Client: The target is a bacterial SnoaL-like domain-containing protein: MLKELTERYIKVFGEKDLNSVSLLFDDDFVLEDPIVKRVEGKSKSLEIVKNIFNSCDKLSFSAKNIYMEDDITIIEFVLVLDKQRLEGVDIIKWENEKMKELRAYLDIPKG

The starting nanobody is: QVQLQESGGGTVQPGGSLKLSCSAAPEITVSRHNMGWFRQAPGQEREFVAGINGLTGKTYYADSVKGRFTISRDNAMNAVYLQMNSVKAEDTAVYYCAAGELYSPIGKPEYYDYWGQGTQVTVSS

Here is the predicted structure of the unmutated complex.
Amino acid sequence: MLKELTERYIKVFGEKDLNSVSLLFDDDFVLEDPIVKRVEGKSKSLEIVKNIFNSCDKLSFSAKNIYMEDDITIIEFVLVLDKQRLEGVDIIKWENEKMKELRAYLDIPKG
Amino acid sequence: QVQLQESGGGTVQPGGSLKLSCSAAPEITVSRHNMGWFRQAPGQEREFVAGINGLTGKTYYADSVKGRFTISRDNAMNAVYLQMNSVKAEDTAVYYCAAGELYSPIGKPEYYDYWGQGTQVTVSS
């Protein structure tokens, strides 16, 4: 069930568990957000995730809400990277119980 | 146009200290970039010295400078600094400030889009 897979993604991302995150990505996974723009491929996307994990000591990732429509799940999230709190939306397209695409919409603090 | 401008270079005795500054133009917000210091000695390739993730403030150092150099930033001044302590002859180089996209590899110069003109640091024996 896609909601349970989405909750698993939230859990393992929040734990900085790169291997478990990797198991959720399709080989052709695409990551798109305002920081990294568009990254095509599982390996390149995992490098981004690894760098996010390594950029902070404490990471918290949680959902205010999870919405579902067909093969899409949407996380209304809160992401905390040490002292930086980010809020936004992840739109995840699923195929064969793997993430095919994640499009993130969030504001980056201007300082 | 000038996007990044270094200052503070000069001559320093071995064991001494020097502080480099890098002022970024408004379009390069240090809190939204990877910021880095690189250096290049004559006949050498440009090498990573120190970096800072602008969002989280996490710092990174080359092994050759760990414990001696400190990178820092001032978001209000839109500036990045390199405090150089216990300097050695091998620290003699032109030092460059650079800015790249967040979460790109911090220590690889090909991932930095903006570069300063460089400032000379000379450690006199």

Consultant: Nothing here is measured; all structures and binding effects are computational predictions.

Client: Numbering each chain sequentially, which way does swapping the binder's leucine 55 to arginine, in CDR2, shift affinity?

Consultant: Downward; predicted affinity drops. Neither this mutant nor the start docks reliably, so contacts cannot explain why. The start remains the parent, the design we build on.

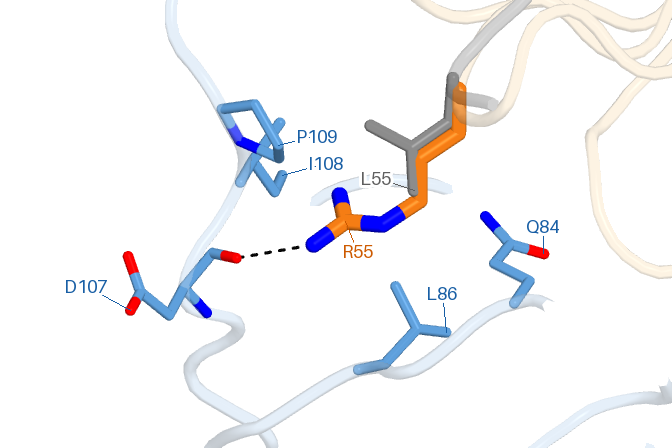
Leucine 55 to arginine, with the old binder overlaid on the new pose: old side chain gray, new orange, and target residues including Gln84 and Leu86 blue. The close-ups each come from a single predicted structure, whose polar contacts are dashed; the discussion ignores those that don't recur across predictions.

Client: Does threonine 56 to serine, in CDR2, tighten or loosen the modelled complex?

Consultant: It tightens it, and this becomes the parent. A credible pose appears, with Ser56 hydrogen-bonding to the target's Ser55 backbone and resting against its Leu81. Serine keeps the hydroxyl but lacks threonine's methyl, which may crowd this spot.

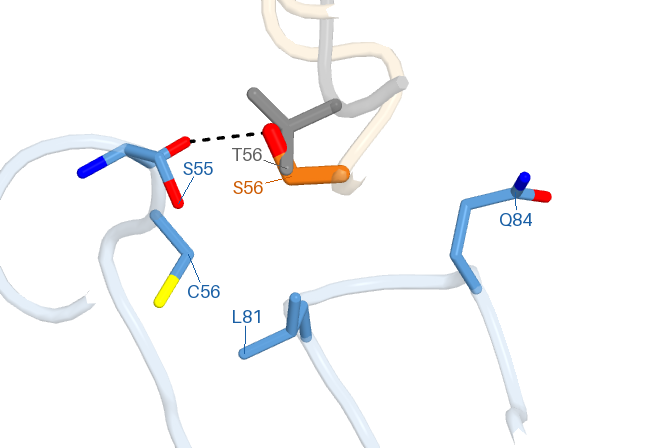
Threonine 56 to serine, beside target Ser55, Cys56 and Leu81.

Client: After serine 56 to asparagine, how well does it bind?

Consultant: Less well, by prediction, so Ser56 stays. The mutant has no dependable pose. The larger amide may not fit where the hydroxyl reaches the target backbone.

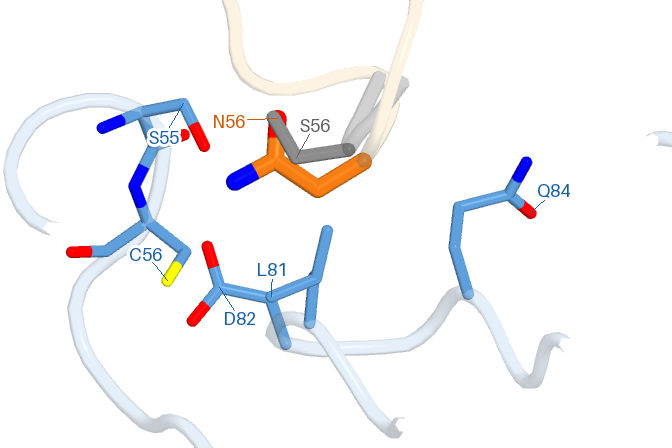
Serine 56 to asparagine, overlaid on the parent's pose near target Ser55 and Leu81.

Client: Do leucine 102 to valine, tyrosine 103 to tryptophan and proline 105 to valine, together in CDR3, improve binding?

Consultant: No, predicted binding is worse, and the placement becomes uncertain. The parent's Tyr103 hydrogen-bonds to target Asp33 amid Val36, Ile48 and Ile52, while Pro105 meets target Asn51 and Leu102 grazes target Ile108. Tryptophan is bulkier and lacks the hydroxyl, but no single swap can be blamed.

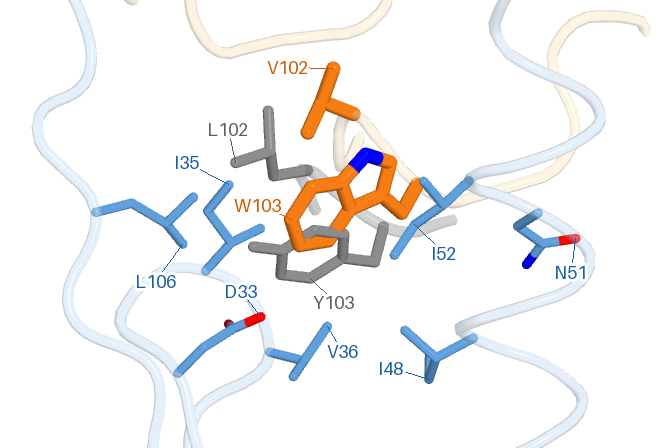
Tyrosine 103 to tryptophan and leucine 102 to valine, near target Asp33, Ile35 and Val36.

Client: Which way does glycine 57 to leucine, in CDR2, move affinity?

Consultant: Upward in the prediction, giving a new parent. Glycine only brushes target Gln84, whereas leucine lies against it. The binder's Gly54 and Leu55 gain backbone hydrogen bonds to Gln84, and Ser56 meets target Cys56, although Leu55 leaves target Leu86. The added side chain may help seat the whole loop.

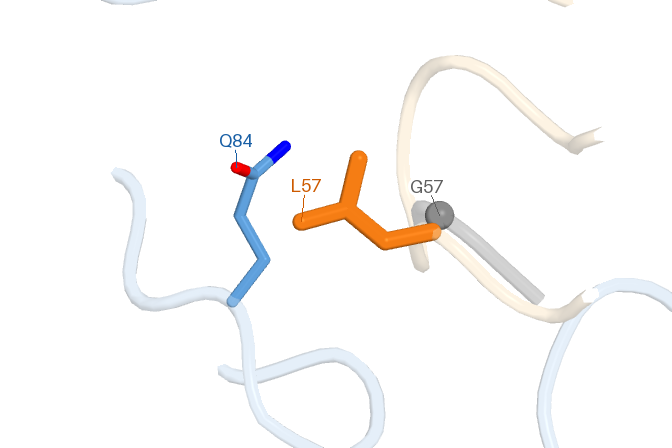
Glycine 57 to leucine, beside target Gln84.

Client: Does lysine 58 to glutamine, in CDR2, tighten or loosen the complex?

Consultant: It greatly loosens the modelled complex. Lys58 forms a salt bridge with target Asp57. Neutral glutamine finds no lasting partner and the binder sits differently, suggesting that the charge pair helps set its orientation.

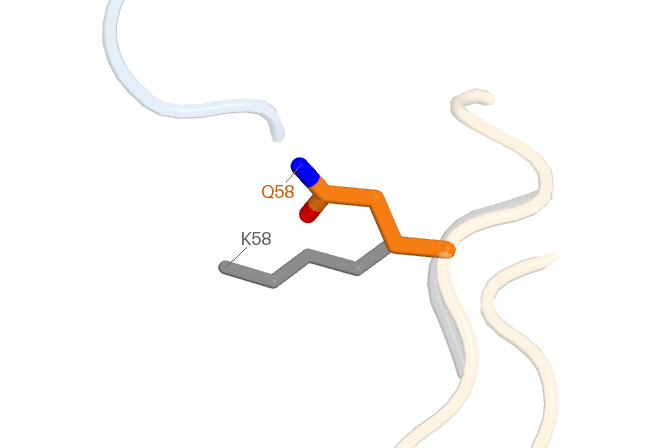
Lysine 58 to glutamine, with the old binder overlaid on the new pose and no target residue near enough to draw.

Client: How well does it bind after proline 105 to isoleucine?

Consultant: Less well, the prediction says. Proline rests against target Asn51, which isoleucine hardly reaches. The rigid ring may hold CDR3 in a suitable shape.

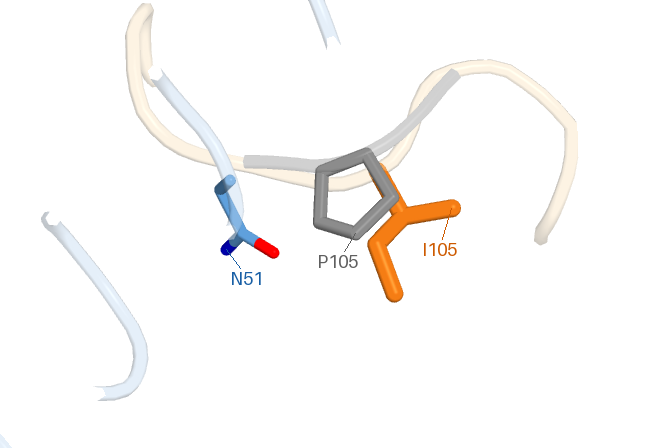
Proline 105 to isoleucine, beside target Asn51.

Client: Does combining leucine 57 to tyrosine, serine 104 to threonine and proline 105 to glycine help?

Consultant: No, computed binding is far worse. Tyr57 still contacts target Gln84, but both backbone hydrogen bonds to that residue disappear, as does Ser56's contact with target Cys56. Position 104 skims target Asn51 either way, while glycine gives up proline's packing there. Either loop could be responsible.

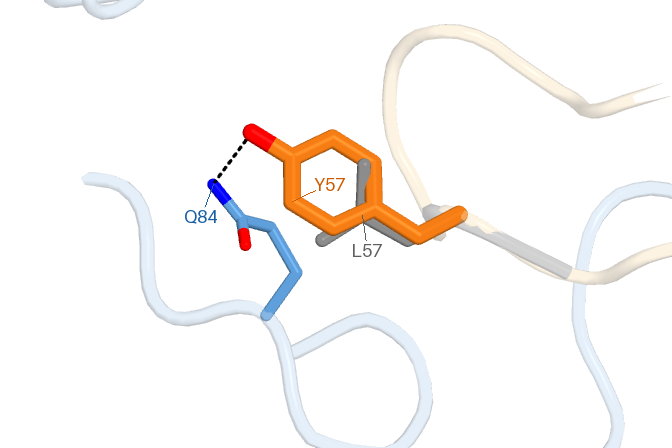
Leucine 57 to tyrosine, beside target Gln84.

Client: Which way does leucine 102 to valine alone shift affinity?

Consultant: Neither way; predicted affinity is about unchanged, and the parent keeps leucine. Both hydrophobic side chains lean on target Ile35. New contacts, from Leu55 to target Leu86 and Ile108 and from Glu101 to target Ile35, bring no clear benefit. This hints that the earlier CDR3 triple mutant suffers from its other swaps.

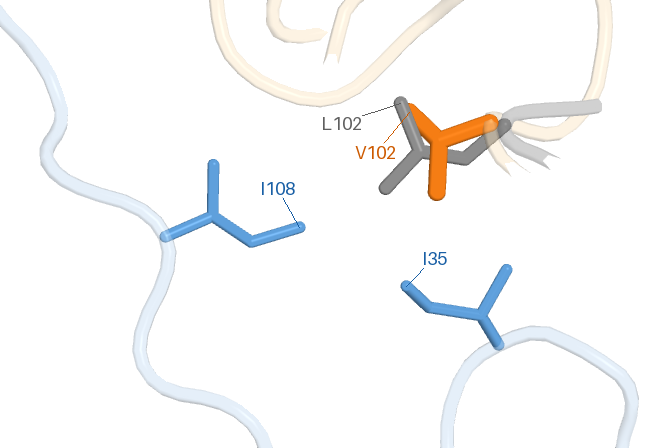
Leucine 102 to valine, near target Ile35 and Ile108.

Client: Does tyrosine 103 to glutamate tighten or loosen the complex?

Consultant: It loosens the modelled complex severely, leaving no trustworthy pose. Tyrosine offers a ring to the target's hydrophobic Val36, Ile48 and Ile52, and a hydroxyl to its Asp33. Glutamate would presumably bury a negative charge beside another.

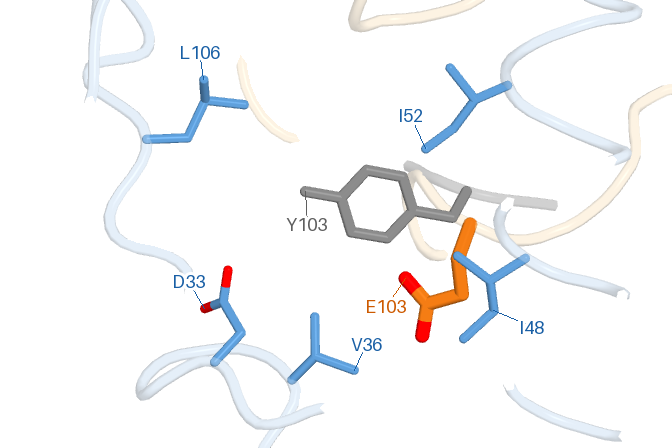
Tyrosine 103 to glutamate, among target Asp33, Val36, Ile48 and Ile52.

Client: After leucine 55 to isoleucine, how well does it bind?

Consultant: Much less well, by prediction. Isoleucine keeps the contact with target Leu81 and the backbone bond to target Gln84, and adds target Leu86. Other contacts appear too, but Gly54 loses its bond to Gln84. Branching near the backbone might distort the loop, though the contacts do not explain so large a drop.

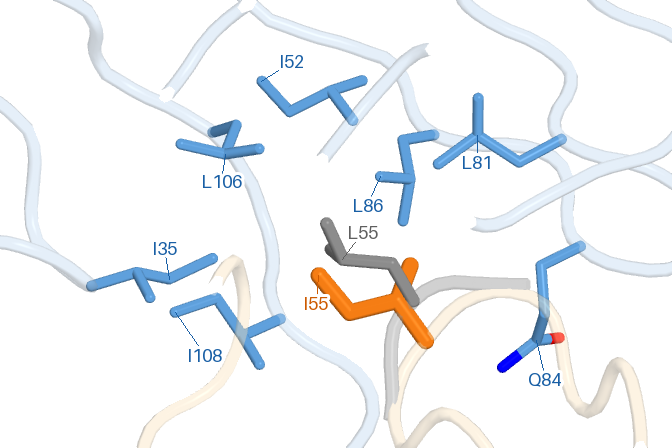
Leucine 55 to isoleucine, near target Leu81, Gln84 and Leu86.

Client: Does it bind better with threonine 29 to isoleucine in CDR1, plus glutamate 101 to serine and serine 104 to asparagine in CDR3?

Consultant: Yes, predicted binding goes up, and all three enter the parent. Thr29 has no stable contact, whereas Ile29 lies against target Lys110, perhaps along its hydrocarbon stretch. Ser101 grazes target Ile35 as well as the Val36 that glutamate brushes, and position 104 still only skims target Asn51. Tyr103 also gains target Ile35. The credit cannot be divided among the swaps.

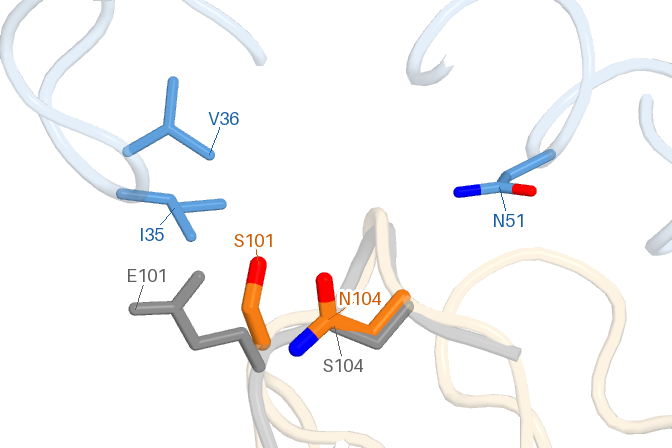
Glutamate 101 to serine and serine 104 to asparagine, near target Ile35, Val36 and Asn51.

Client: Where does leucine 57 to glutamine send affinity?

Consultant: Downward, as computed. Glutamine keeps the packing against target Gln84 and adds a hydrogen bond to it, but Gly54 and Leu55 lose theirs, and Ser56 leaves target Cys56. The side-chain bond seems a poor trade for a well-seated backbone.

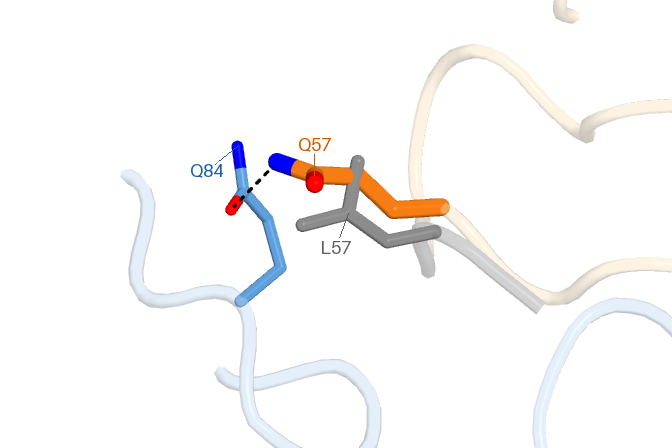
Leucine 57 to glutamine, beside target Gln84.

Client: Is the complex tighter or looser with tyrosine 103 to arginine?

Consultant: Far looser in the model. Arginine still touches target Asp33, Val36 and Ile48, but loses the target's Ile35 and Ile52 and the hydrogen bonds to its Asp33 and Asn51. The binder's Ser56 and Leu102 lose packing too. Even a charge complementary to Asp33 apparently cannot replace tyrosine's fit.

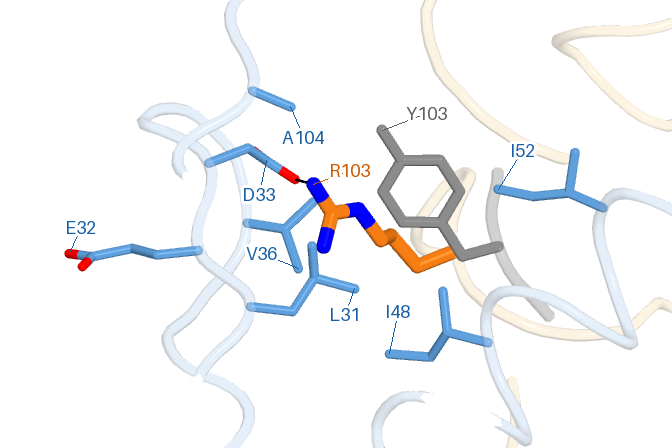
Tyrosine 103 to arginine, among target Asp33, Val36, Ile48 and Ile52.

Client: How does it bind after isoleucine 29 to glutamine, leucine 55 to glutamine and leucine 57 to tyrosine?

Consultant: It is expected to bind far less well, and no convincing pose emerges. In the parent these residues sit against target Lys110, Leu81 and Gln84, respectively. More polar replacements may weaken that packing, but their effects cannot be separated.

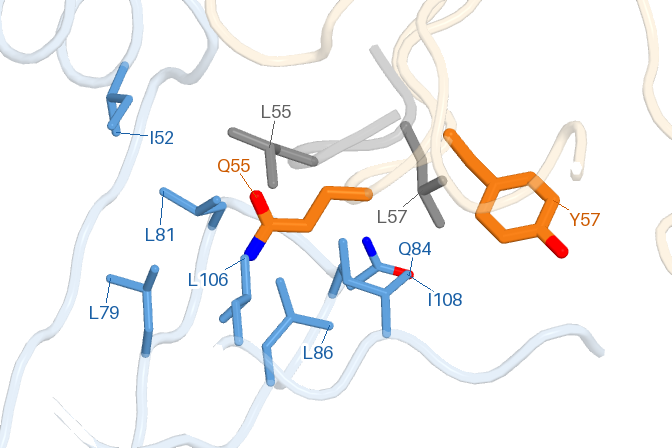
Leucine 55 to glutamine and leucine 57 to tyrosine, overlaid on the parent's pose near target Leu81 and Gln84.

Client: Does serine 56 to valine improve binding?

Consultant: No, predicted binding falls sharply. Valine has no hydroxyl for the target's Ser55 backbone and ends up against its Val36 as the pose shifts. The binder's Ile29 and Ser31 lose their hold around target Pro109 and Lys110. Together with threonine and asparagine, this suggests that the site needs something both small and polar.

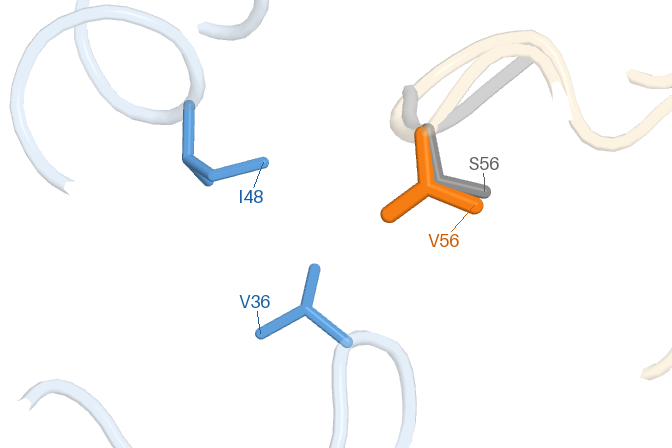
Serine 56 to valine, with the old binder overlaid on the new pose near target Val36 and Ile48.

Client: Which way does affinity go with serine 56 to lysine, leucine 57 to asparagine and lysine 58 to glutamine?

Consultant: Steeply downward in the prediction, with no reliable docking. This removes the side chains that engage target Ser55, Gln84 and Asp57. Gln58 is already damaging alone, though the other swaps may contribute.

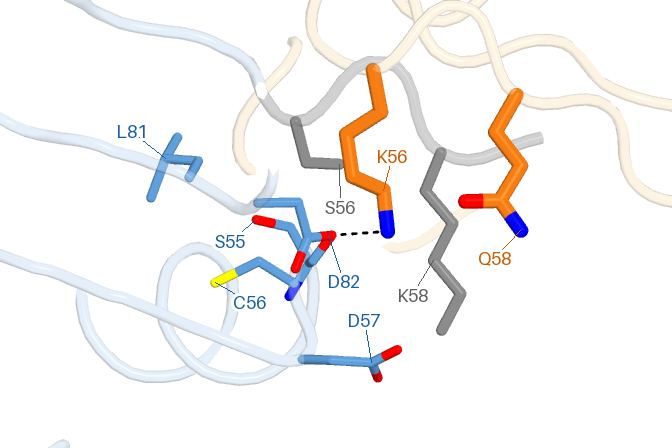
Serine 56 to lysine and lysine 58 to glutamine, near target Ser55, Cys56 and Asp57.

Client: Does lysine 58 to tyrosine tighten or loosen the complex?

Consultant: It loosens the modelled complex greatly, and the pose is unresolved. Like glutamine, tyrosine has no positive charge to pair with target Asp57, which plausibly explains both losses.

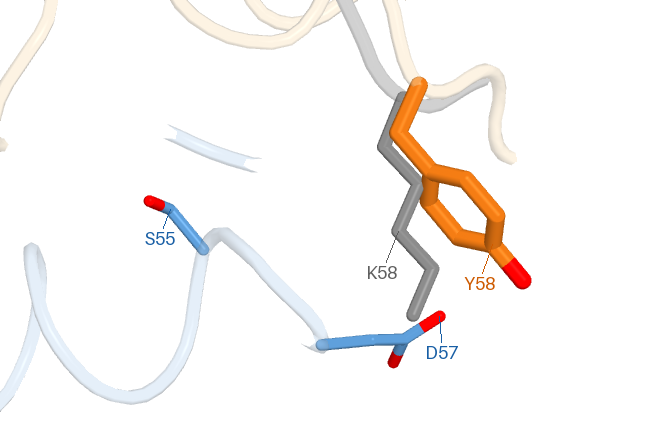
Lysine 58 to tyrosine, overlaid on the parent's pose near target Ser55 and Asp57.

Client: Which design comes out best overall?

Consultant: The one combining threonine 29 to isoleucine, threonine 56 to serine, glycine 57 to leucine, glutamate 101 to serine and serine 104 to asparagine. It is predicted to bind far better than the start, with a confidently modelled interface.

Its sequence is: QVQLQESGGGTVQPGGSLKLSCSAAPEIIVSRHNMGWFRQAPGQEREFVAGINGLSLKTYYADSVKGRFTISRDNAMNAVYLQMNSVKAEDTAVYYCAAGSLYNPIGKPEYYDYWGQGTQVTVSS

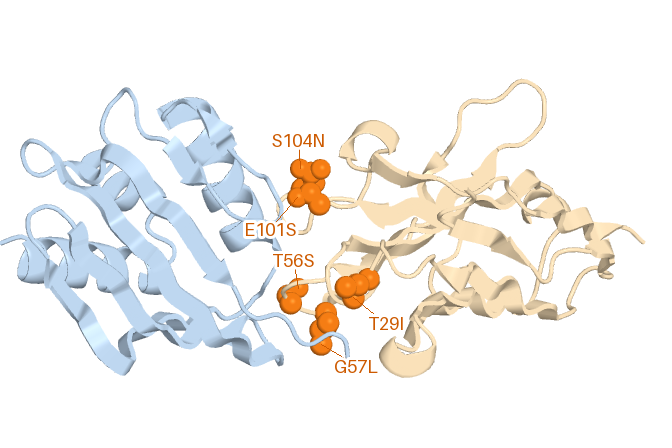
The whole final complex, with the target pale blue, the binder pale orange and side chains that differ from the start as orange spheres.

Client: What does this target want from a binder?

Consultant: In CDR2, the predictions favor leucine at 55 against target Leu81, a small serine at 56 bonding to the target's Ser55 backbone, leucine at 57 against target Gln84, and positively charged lysine at 58 for target Asp57.

In CDR3, they favor tyrosine at 103, serving both target Asp33 and the hydrophobic patch around it, and proline at 105 against target Asn51. Position 102 accepts leucine or valine against target Ile35. In CDR1, Ser31 and Arg32 bond to the target backbone from Ile108 to Lys110, and Ile29 adds packing, though their individual worth is untested.

They disfavor enlarging Ser56, neutralizing Lys58, putting a charge at 103, or disturbing CDR2's backbone bonds to target Gln84. Extra contacts alone are a poor guide: isoleucine at 55 adds them, yet is predicted to bind far worse.